Mutating a minibinder against the copper chaperone CopZ

The surface this binder covers on CopZ, a copper chaperone from an unclassified Candidatus Accumulibacter, is made of a loop and the start of a helix, which together carry a pair of cysteines, and a neighboring loop with a glycine and a phenylalanine. The binder is a helical protein of 91 residues. All structures here are models, and every effect on binding is a computed estimate that no experiment has tested.

Target sequence: MEKLLINVSGMSCQGCVRSVTAALTAVAGVAQVEVSLPSGQAAIRCDPSLVSVARLTEAIEAAGFEARPAV

Starting binder: SRLMAEELFERFAAARGDEAKRQELVDFFKETGKREKFLEAFLKEYGEFFTEEDLDEIKTDESFMNLLMVAYNKLRKNREKMVRFLMEVLQ

Here is the predicted structure of the unmutated complex.
């Protein structure tokens, strides 16, 4: 398992947090998601053989937000 | 009308890459009084994740602008769905 950190723009309320959390959790190979509204970050634990940063950013963007990898 | 909704959709698209156009879009909703219509339509479309209490947190131009872009970014891939969403907002 690896831990990835993604900066998420456009979150203004807890509904946004729930939407981003659901989008990331739905990605195959994602085990754990923590989304922080004050910092605008998502911390993801995932299987690196199934998940890439690009796939995670695509999922966040499909939910309506902007994503930029922290690493 | 459908024509007006299509024109508004183009304004959303233009606003995505232009900060000044984002503010113009916010001002449109404030001047026309359509802010609450937008929030109602948004809840119908996104009610799985958003509550009225969450939308009570949307009080600033910046937070409203963010929510406008969330709707656009999610719906833009289906033009017909976005146009119908905006028609409901403008009614």
């Amino acid at each position: 398992m690896e831990k990835l950190l993604i900066n998420v723009s456009g979150m203004s309320c807890q509904g946004c947090v729930r939407s981003v959390t659901a989008a990331l959790t739905a990605v195959a190979g994602v085990a754990q998601v923590e989304v922080s509204l004050p910092s605008g970050q998502a911390a993801i634990r995932c299987d690196p053989s199934l998940v890439s940063v690009a796939r995670l950013t695509e999922a966040i963007e499909a939910a309506g937000f902007e994503a930029r990898p922290a690493v | 009308s459908r024509l007006m909704a299509e024109e508004l959709f183009e304004r959303f698209a233009a606003a995505r890459g232009d900060e000044a156009k984002r503010q113009e879009l916010v001002d449109f909703f404030k001047e026309t009084g359509k802010r609450e219509k937008f929030l109602e339509a948004f809840l119908k479309e996104y009610g799985e994740f958003f509550t009225e209490e969450d939308l009570d947190e949307i009080k600033t131009d910046e937070s409203f602008m963010n929510l406008l872009m969330v709707a656009y970014n999610k719906l833009r891939k289906n033009r017909e769905k976005m146009v119908r969403f905006l028609m409901e907002v403008l009614q």

In the starting model, binder Phe49 and Phe50 reach from a loop onto the target between Cys13 and Ala22. Binder Asp54, Glu57 and Ile58 gather around target Cys13, while Asn66, Val70 and Asn73, on the binder's fifth helix, meet target Gly10, Ser12, Gly64 and Phe65. Each step mutates the parent sequence, meaning the best design so far, and is judged against it.

The first step changes Asp54 to Tyr and Ile58 to Leu, and the variant ranks far lower. In the parent, Asp54 on the fourth helix forms a salt bridge with target Arg18, and Ile58 in the following loop rests on target Ser12 and Cys13. Tyrosine trades the charge for bulk and leucine moves the branch point, but the variant cannot be placed reliably on CopZ, so neither can be singled out.

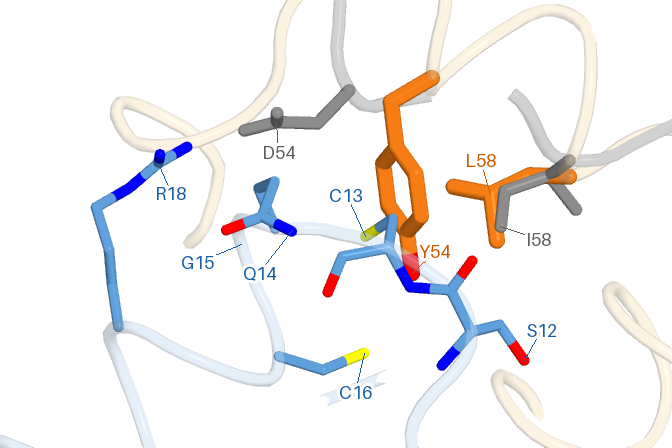
Asp54 to Tyr and Ile58 to Leu, overlaid on the parent's pose near target Ser12, Cys13 and Arg18, with old side chains gray, new ones orange and target residues blue. These views use one predicted model apiece and draw its polar contacts as dashes; the description keeps to bonds found in a majority of the models.

With Phe50 to Ala and Val70 to Gln, predicted affinity is much lower. The parent's Phe50 covers target Cys13, Gly15 and Cys16, and its Val70 sits against target Phe65. No dependable binding mode emerges, plausibly because nonpolar cover is taken from both sides of the site at once.

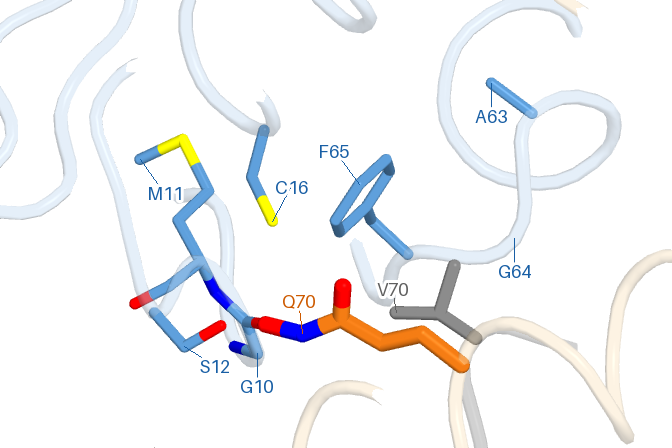
Val70 to Gln, with target Gly10, Gly64 and Phe65.

Combining Thr51 to Gln, Asp54 to Tyr and Asn66 to Ser gives a far poorer predicted binder. Thr51, in the loop, only grazes target Arg18 in the parent, whereas Asp54 pairs with its charge and Asn66 hydrogen-bonds to target Ser12. Tyrosine cannot keep that salt bridge and serine has less reach than asparagine, though the new complex is too uncertain to read.

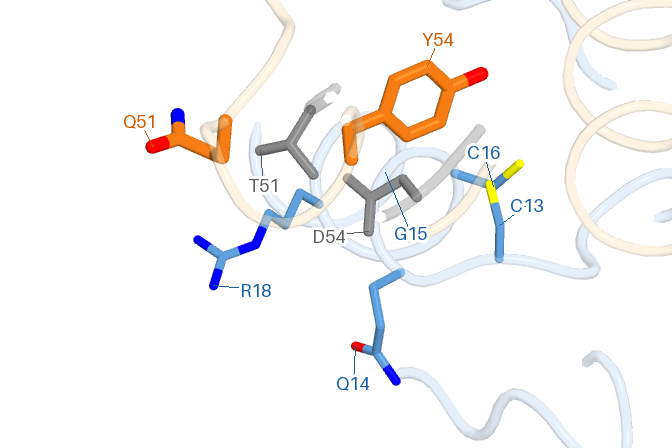
Asp54 to Tyr and Thr51 to Gln, beside target Cys13, Gln14 and Arg18.

Next come Phe50 to Tyr and Val70 to Arg, and the pair underperforms in silico. The tyrosine covers the same target residues as the phenylalanine. Arg70 keeps contact with target Phe65, adds Gly64, and hydrogen-bonds to target Ser19 and the backbone of Ala63. The extra contacts do not explain the decline; the cost of partly burying a charge might.

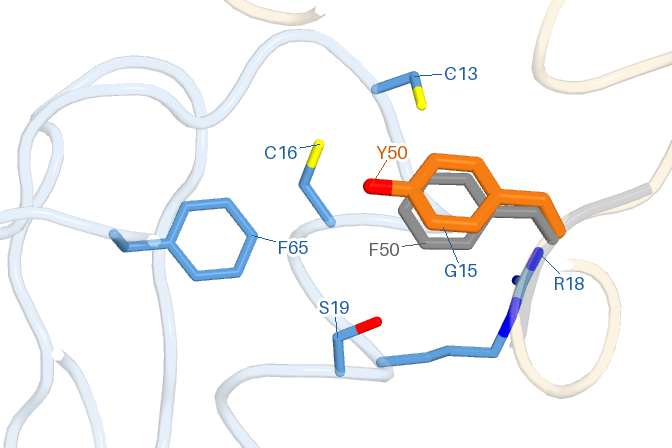
Phe50 to Tyr, facing target Cys13, Gly15 and Cys16.

Phe50 to Tyr together with Met69 to Phe ranks higher and becomes the parent sequence. Tyr50 still lies over the target's cysteines and Gly15, where the lack of a side chain lets a flat ring come close, and now extends to target Ser19. Position 69, on the fifth helix, just brushes target Gly64 before and after, while binder Lys74 gains contact with target Ala63. This casts suspicion on Arg70 in the previous step, but does not show which of the present mutations helps.

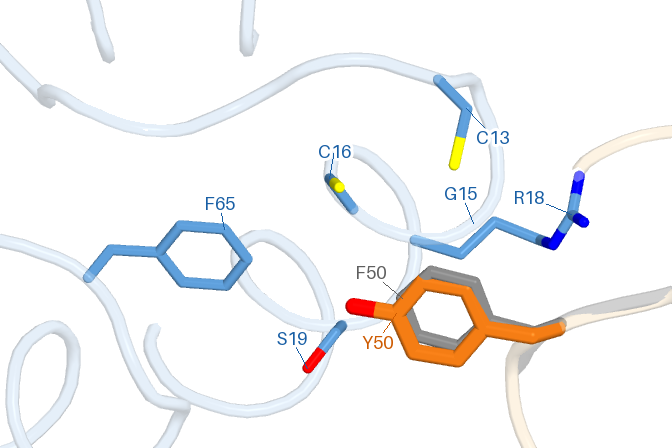
Phe50 to Tyr, with target Cys13, Gly15, Cys16 and Ser19.

Reverting Tyr50 to Phe, along with Phe69 to Arg and Val70 to Phe, is predicted to weaken binding. The binder shifts, with Phe70 lying on target Gly15, Cys16 and Ser19 instead of Phe65, and the ring at 50 keeping only target Cys13 and Gly15. Arg69 scarcely reaches target Ser12. Despite new contacts from binder Phe49 and Asn73, packing is lost at target Ser12, Cys13 and Ala22. The large ring at 70 seems to compete for the patch that position 50 covered.

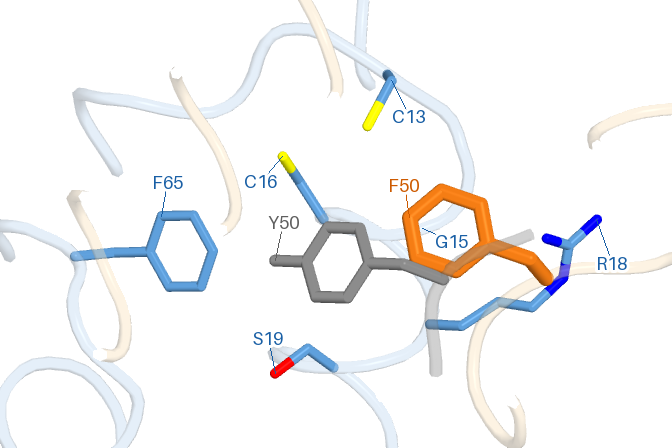
Tyr50 to Phe, near target Cys13, Gly15, Cys16 and Ser19.

A variant with Glu40 to Arg, Thr51 to Glu and Asp54 to Thr outperforms the parent in silico, and all three are carried forward. Position 40, on the third helix, makes no lasting contact, and position 51 stays at the fringe of target Arg18. Thr54 gives up the salt bridge and most of its packing, and binder Ile58 leaves target Cys13. However, binder Glu53 now pairs with Arg18, and Glu57 hydrogen-bonds to the backbone of target Gln14. The arginine can apparently take its acidic partner from more than one position.

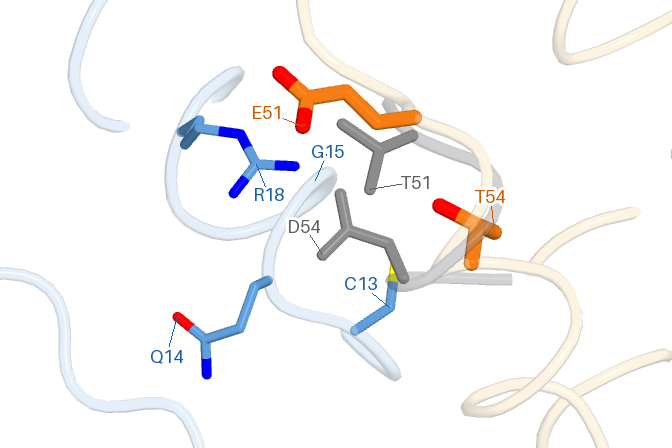
Asp54 to Thr and Thr51 to Glu, beside target Cys13, Gln14 and Arg18.

Predicted affinity is lower after Tyr50 to Phe, Thr54 to Asp and Ser63 to Glu. Asp54 takes target Arg18 back from Glu53, and Glu63, on the fifth helix, leans on target Ser12 and bonds to it through its own backbone. Phe50 lacks the tyrosine's contact with target Ser19. Both steps that remove the hydroxyl rank lower, which hints at a preference for tyrosine, although neither tests it alone.

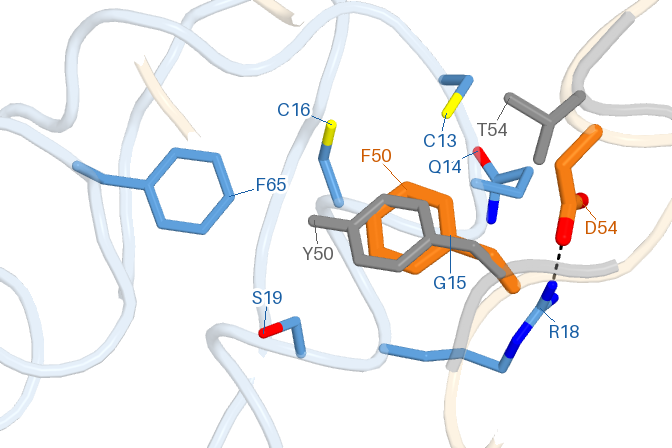
Tyr50 to Phe and Thr54 to Asp, with target Cys13, Arg18 and Ser19.

Pairing Phe42 to Ile with Thr54 to Asp yields a better predicted binder, the new parent sequence. Where threonine hardly reached target Cys13, aspartate packs against Cys13 and Gln14 and replaces Glu53 in the salt bridge to target Arg18. Binder Ile58 regains target Cys13 and Lys74 hydrogen-bonds to target Ser19, while Tyr50 loses Ser19 and Phe49 no longer packs against Arg18. Aspartate looks the closer fit, but Ile42, on the third helix with no stable target contact, may contribute through the fold.

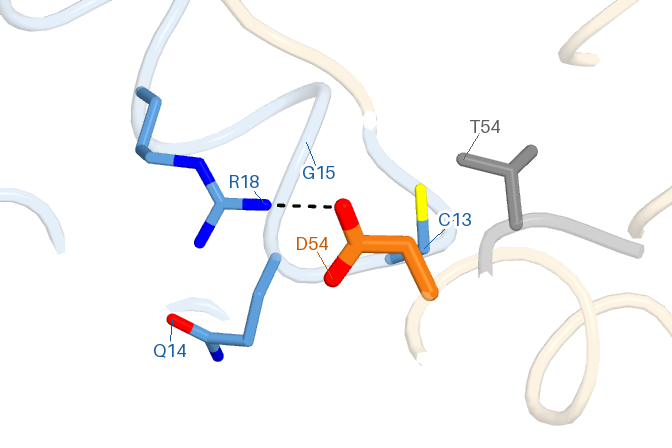
Thr54 to Asp, near target Cys13, Gln14, Gly15 and Arg18.

Glu57 to Ile with Val70 to Leu ranks far lower. The parent's Glu57, on the fourth helix, touches target Cys13 and hydrogen-bonds to the Gln14 backbone, which an isoleucine side chain cannot do. Leucine may also be too long for valine's place against target Phe65. Both ideas are tentative, since the model finds no convincing placement for this variant.

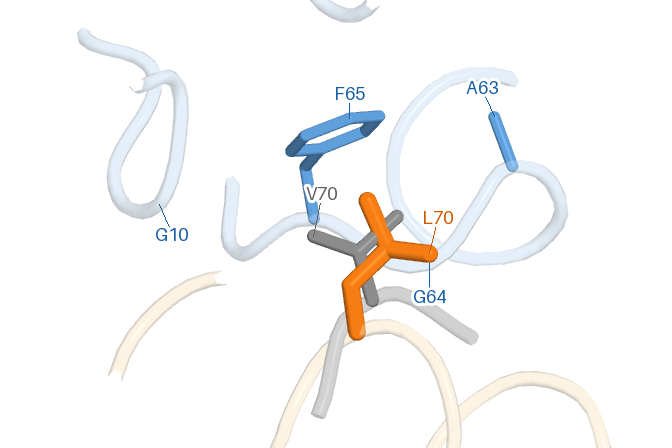
Val70 to Leu, with target Gly10, Ala63, Gly64 and Phe65.

Changing Leu55 to Phe and Ser63 to Asp is predicted to strengthen binding, and both mutations are kept. Ser63 was only marginally in touch with target Ser12, whereas Asp63 hydrogen-bonds to it. That bond uses the binder's backbone, so the aspartate may act by positioning the helix. Position 55, on the fourth helix, has no persistent target contact with either side chain, but its neighbor Asp54 gains a hydrogen bond to the backbone of target Gly15. Either mutation could be responsible.

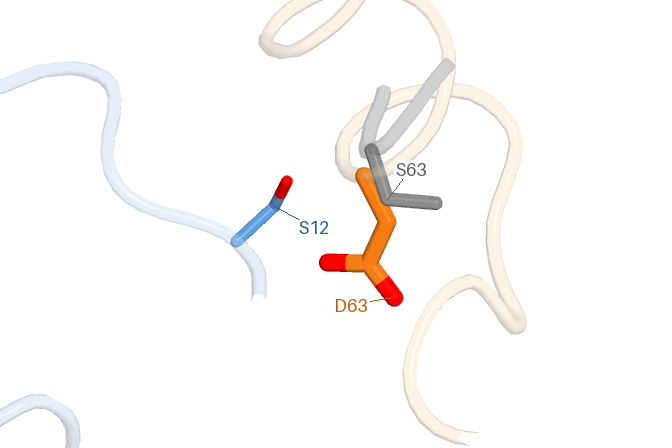
Ser63 to Asp, beside target Ser12.

The step that makes Glu57 to His and Ile58 to Tyr underperforms badly in silico. His57 loses the glutamate's hold on target Cys13 and the Gln14 backbone, and Tyr58 merely skims target Ser12, where isoleucine packed against both Ser12 and Cys13. Binder Asp63 gains some packing on Ser12, but the two rings appear unable to follow the target's cysteine loop as the old side chains did.

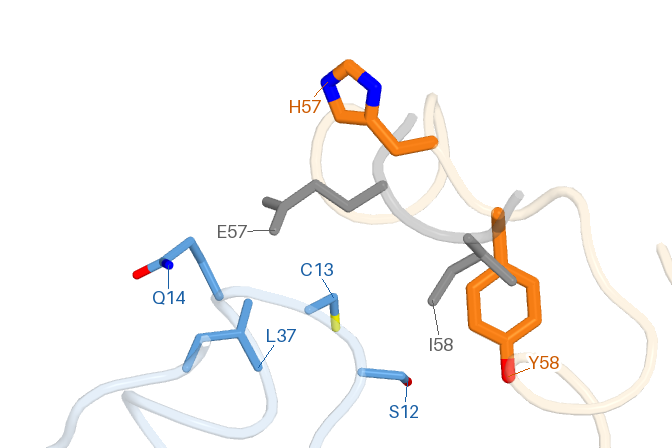
Glu57 to His and Ile58 to Tyr, with target Ser12, Cys13, Gln14 and Leu37.

Asp54 to Tyr plus Asn73 to Phe makes a much poorer predicted binder. In the parent, Asp54 engages target Arg18 and the Gly15 backbone, and Asn73 hydrogen-bonds to the backbone of target Gly64. Small polar groups suit such exposed backbone, and aromatic rings are unlikely substitutes, though the variant's position is too doubtful to show what they do.

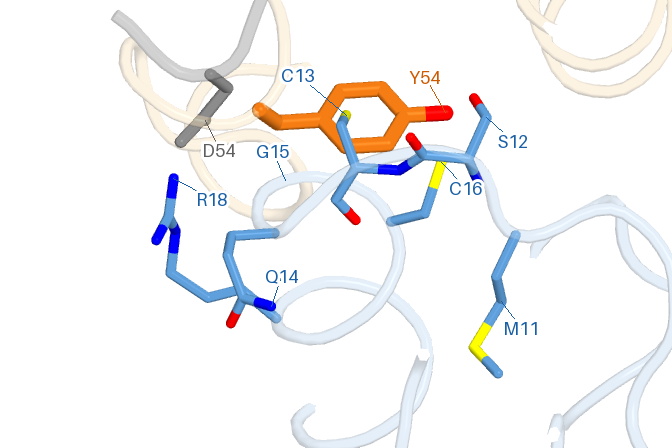
Asp54 to Tyr, overlaid on the parent's pose near target Cys13, Gln14, Gly15 and Arg18.

After Tyr50 to Val and Glu51 to Trp, predicted affinity is far lower. Val50 touches only target Gly15, having lost both cysteines. Trp51 packs against target Arg18, which the glutamate barely reached, and binder Phe49, Asn66 and Val70 gain contacts while Asp54, Ile58 and Lys74 lose some. A ring at the rim probably cannot make up for a ring missing from the center.

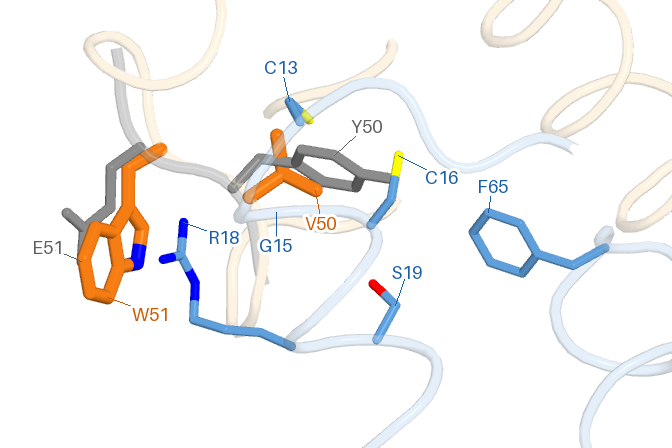
Tyr50 to Val and Glu51 to Trp, with target Cys13, Gly15, Cys16 and Arg18.

Ile58 to Thr and Leu67 to Ile are together predicted to weaken binding greatly. The smaller, more polar Thr58 no longer holds target Ser12 or Cys13, and Ile67, on the fifth helix, loses leucine's glancing contact with target Cys16. Binder Asp54 also lets go of target Gln14 and Gly15, and Glu57 of Cys13. Ile58 may help seat this whole stretch, although the change at 67 could share the blame.

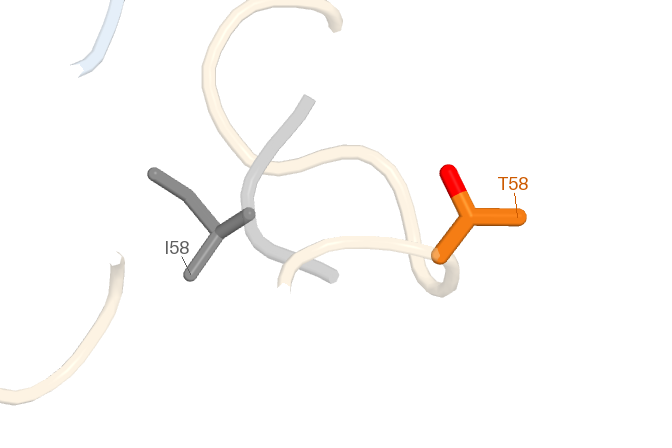
Ile58 to Thr, with the parent overlaid on the new pose and no target residue near enough to be drawn.

With Phe49 to Gln and Asp54 to Ser, the design ranks much lower. The parent's Phe49 lies on target Ser19 and Ala22 and bonds through its backbone to Arg18. Glutamine offers less nonpolar surface there, and serine lacks the charge that Asp54 presents to the arginine. The modeled complex is unreliable, so the two effects cannot be separated.

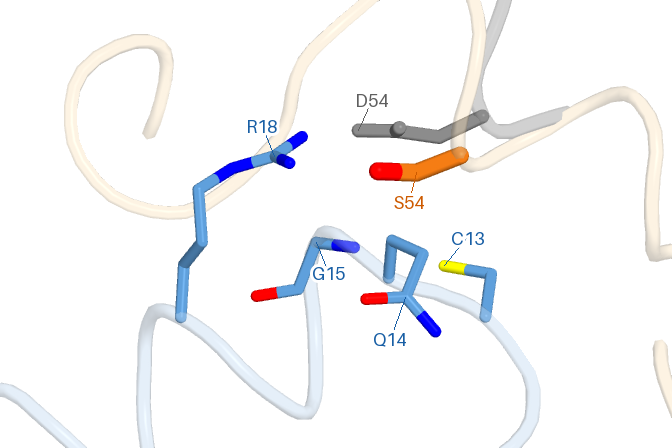
Asp54 to Ser, overlaid on the parent's pose near target Cys13, Gln14, Gly15 and Arg18.

The best design overall is the parent sequence that emerged with Phe55 and Asp63. It ranks far higher than the start, and its interface is predicted with confidence. It carries Glu40 to Arg, Phe42 to Ile, Phe50 to Tyr, Thr51 to Glu, Leu55 to Phe, Ser63 to Asp and Met69 to Phe, with position 54 back at its original aspartate.

Final binder: SRLMAEELFERFAAARGDEAKRQELVDFFKETGKREKFLRAILKEYGEFYEEEDFDEIKTDEDFMNLLFVAYNKLRKNREKMVRFLMEVLQ

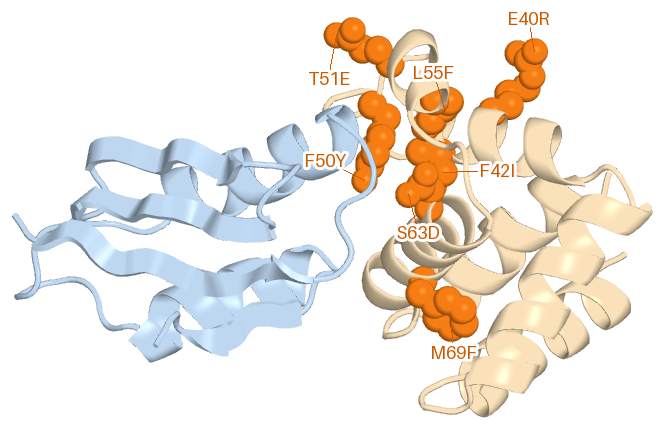
The final complex, with CopZ pale blue, the binder pale orange and the side chains that differ from the start as orange spheres.

Against this face of CopZ, the predictions favor aromatic rings at binder positions 49 and 50, with phenylalanine on target Ser19 and Ala22 and, probably best, tyrosine over Gly15 and the cysteines. They favor an acidic partner for target Arg18, usually binder Asp54, though Glu53 can stand in, and a close fit around target Cys13 from binder Glu57 and Ile58. On the binder's fifth helix, the preferred arrangement has a compact Val70 on target Phe65 and Asn66 on target Gly10, with Asp63, Asn73 and Lys74 hydrogen-bonding to the target's serines and exposed backbone.

The changes to avoid, with the caveat that each was tried alongside other mutations, are a small residue at binder position 50, glutamine at 49, tyrosine or serine at 54, rings at 57, 58 or 73, isoleucine at 57, leucine or threonine at 58, and side chains larger than valine at 70. Added contacts alone do not ensure higher predicted affinity: the designs that advance all keep the target's cysteines covered and its Arg18 paired with an acid.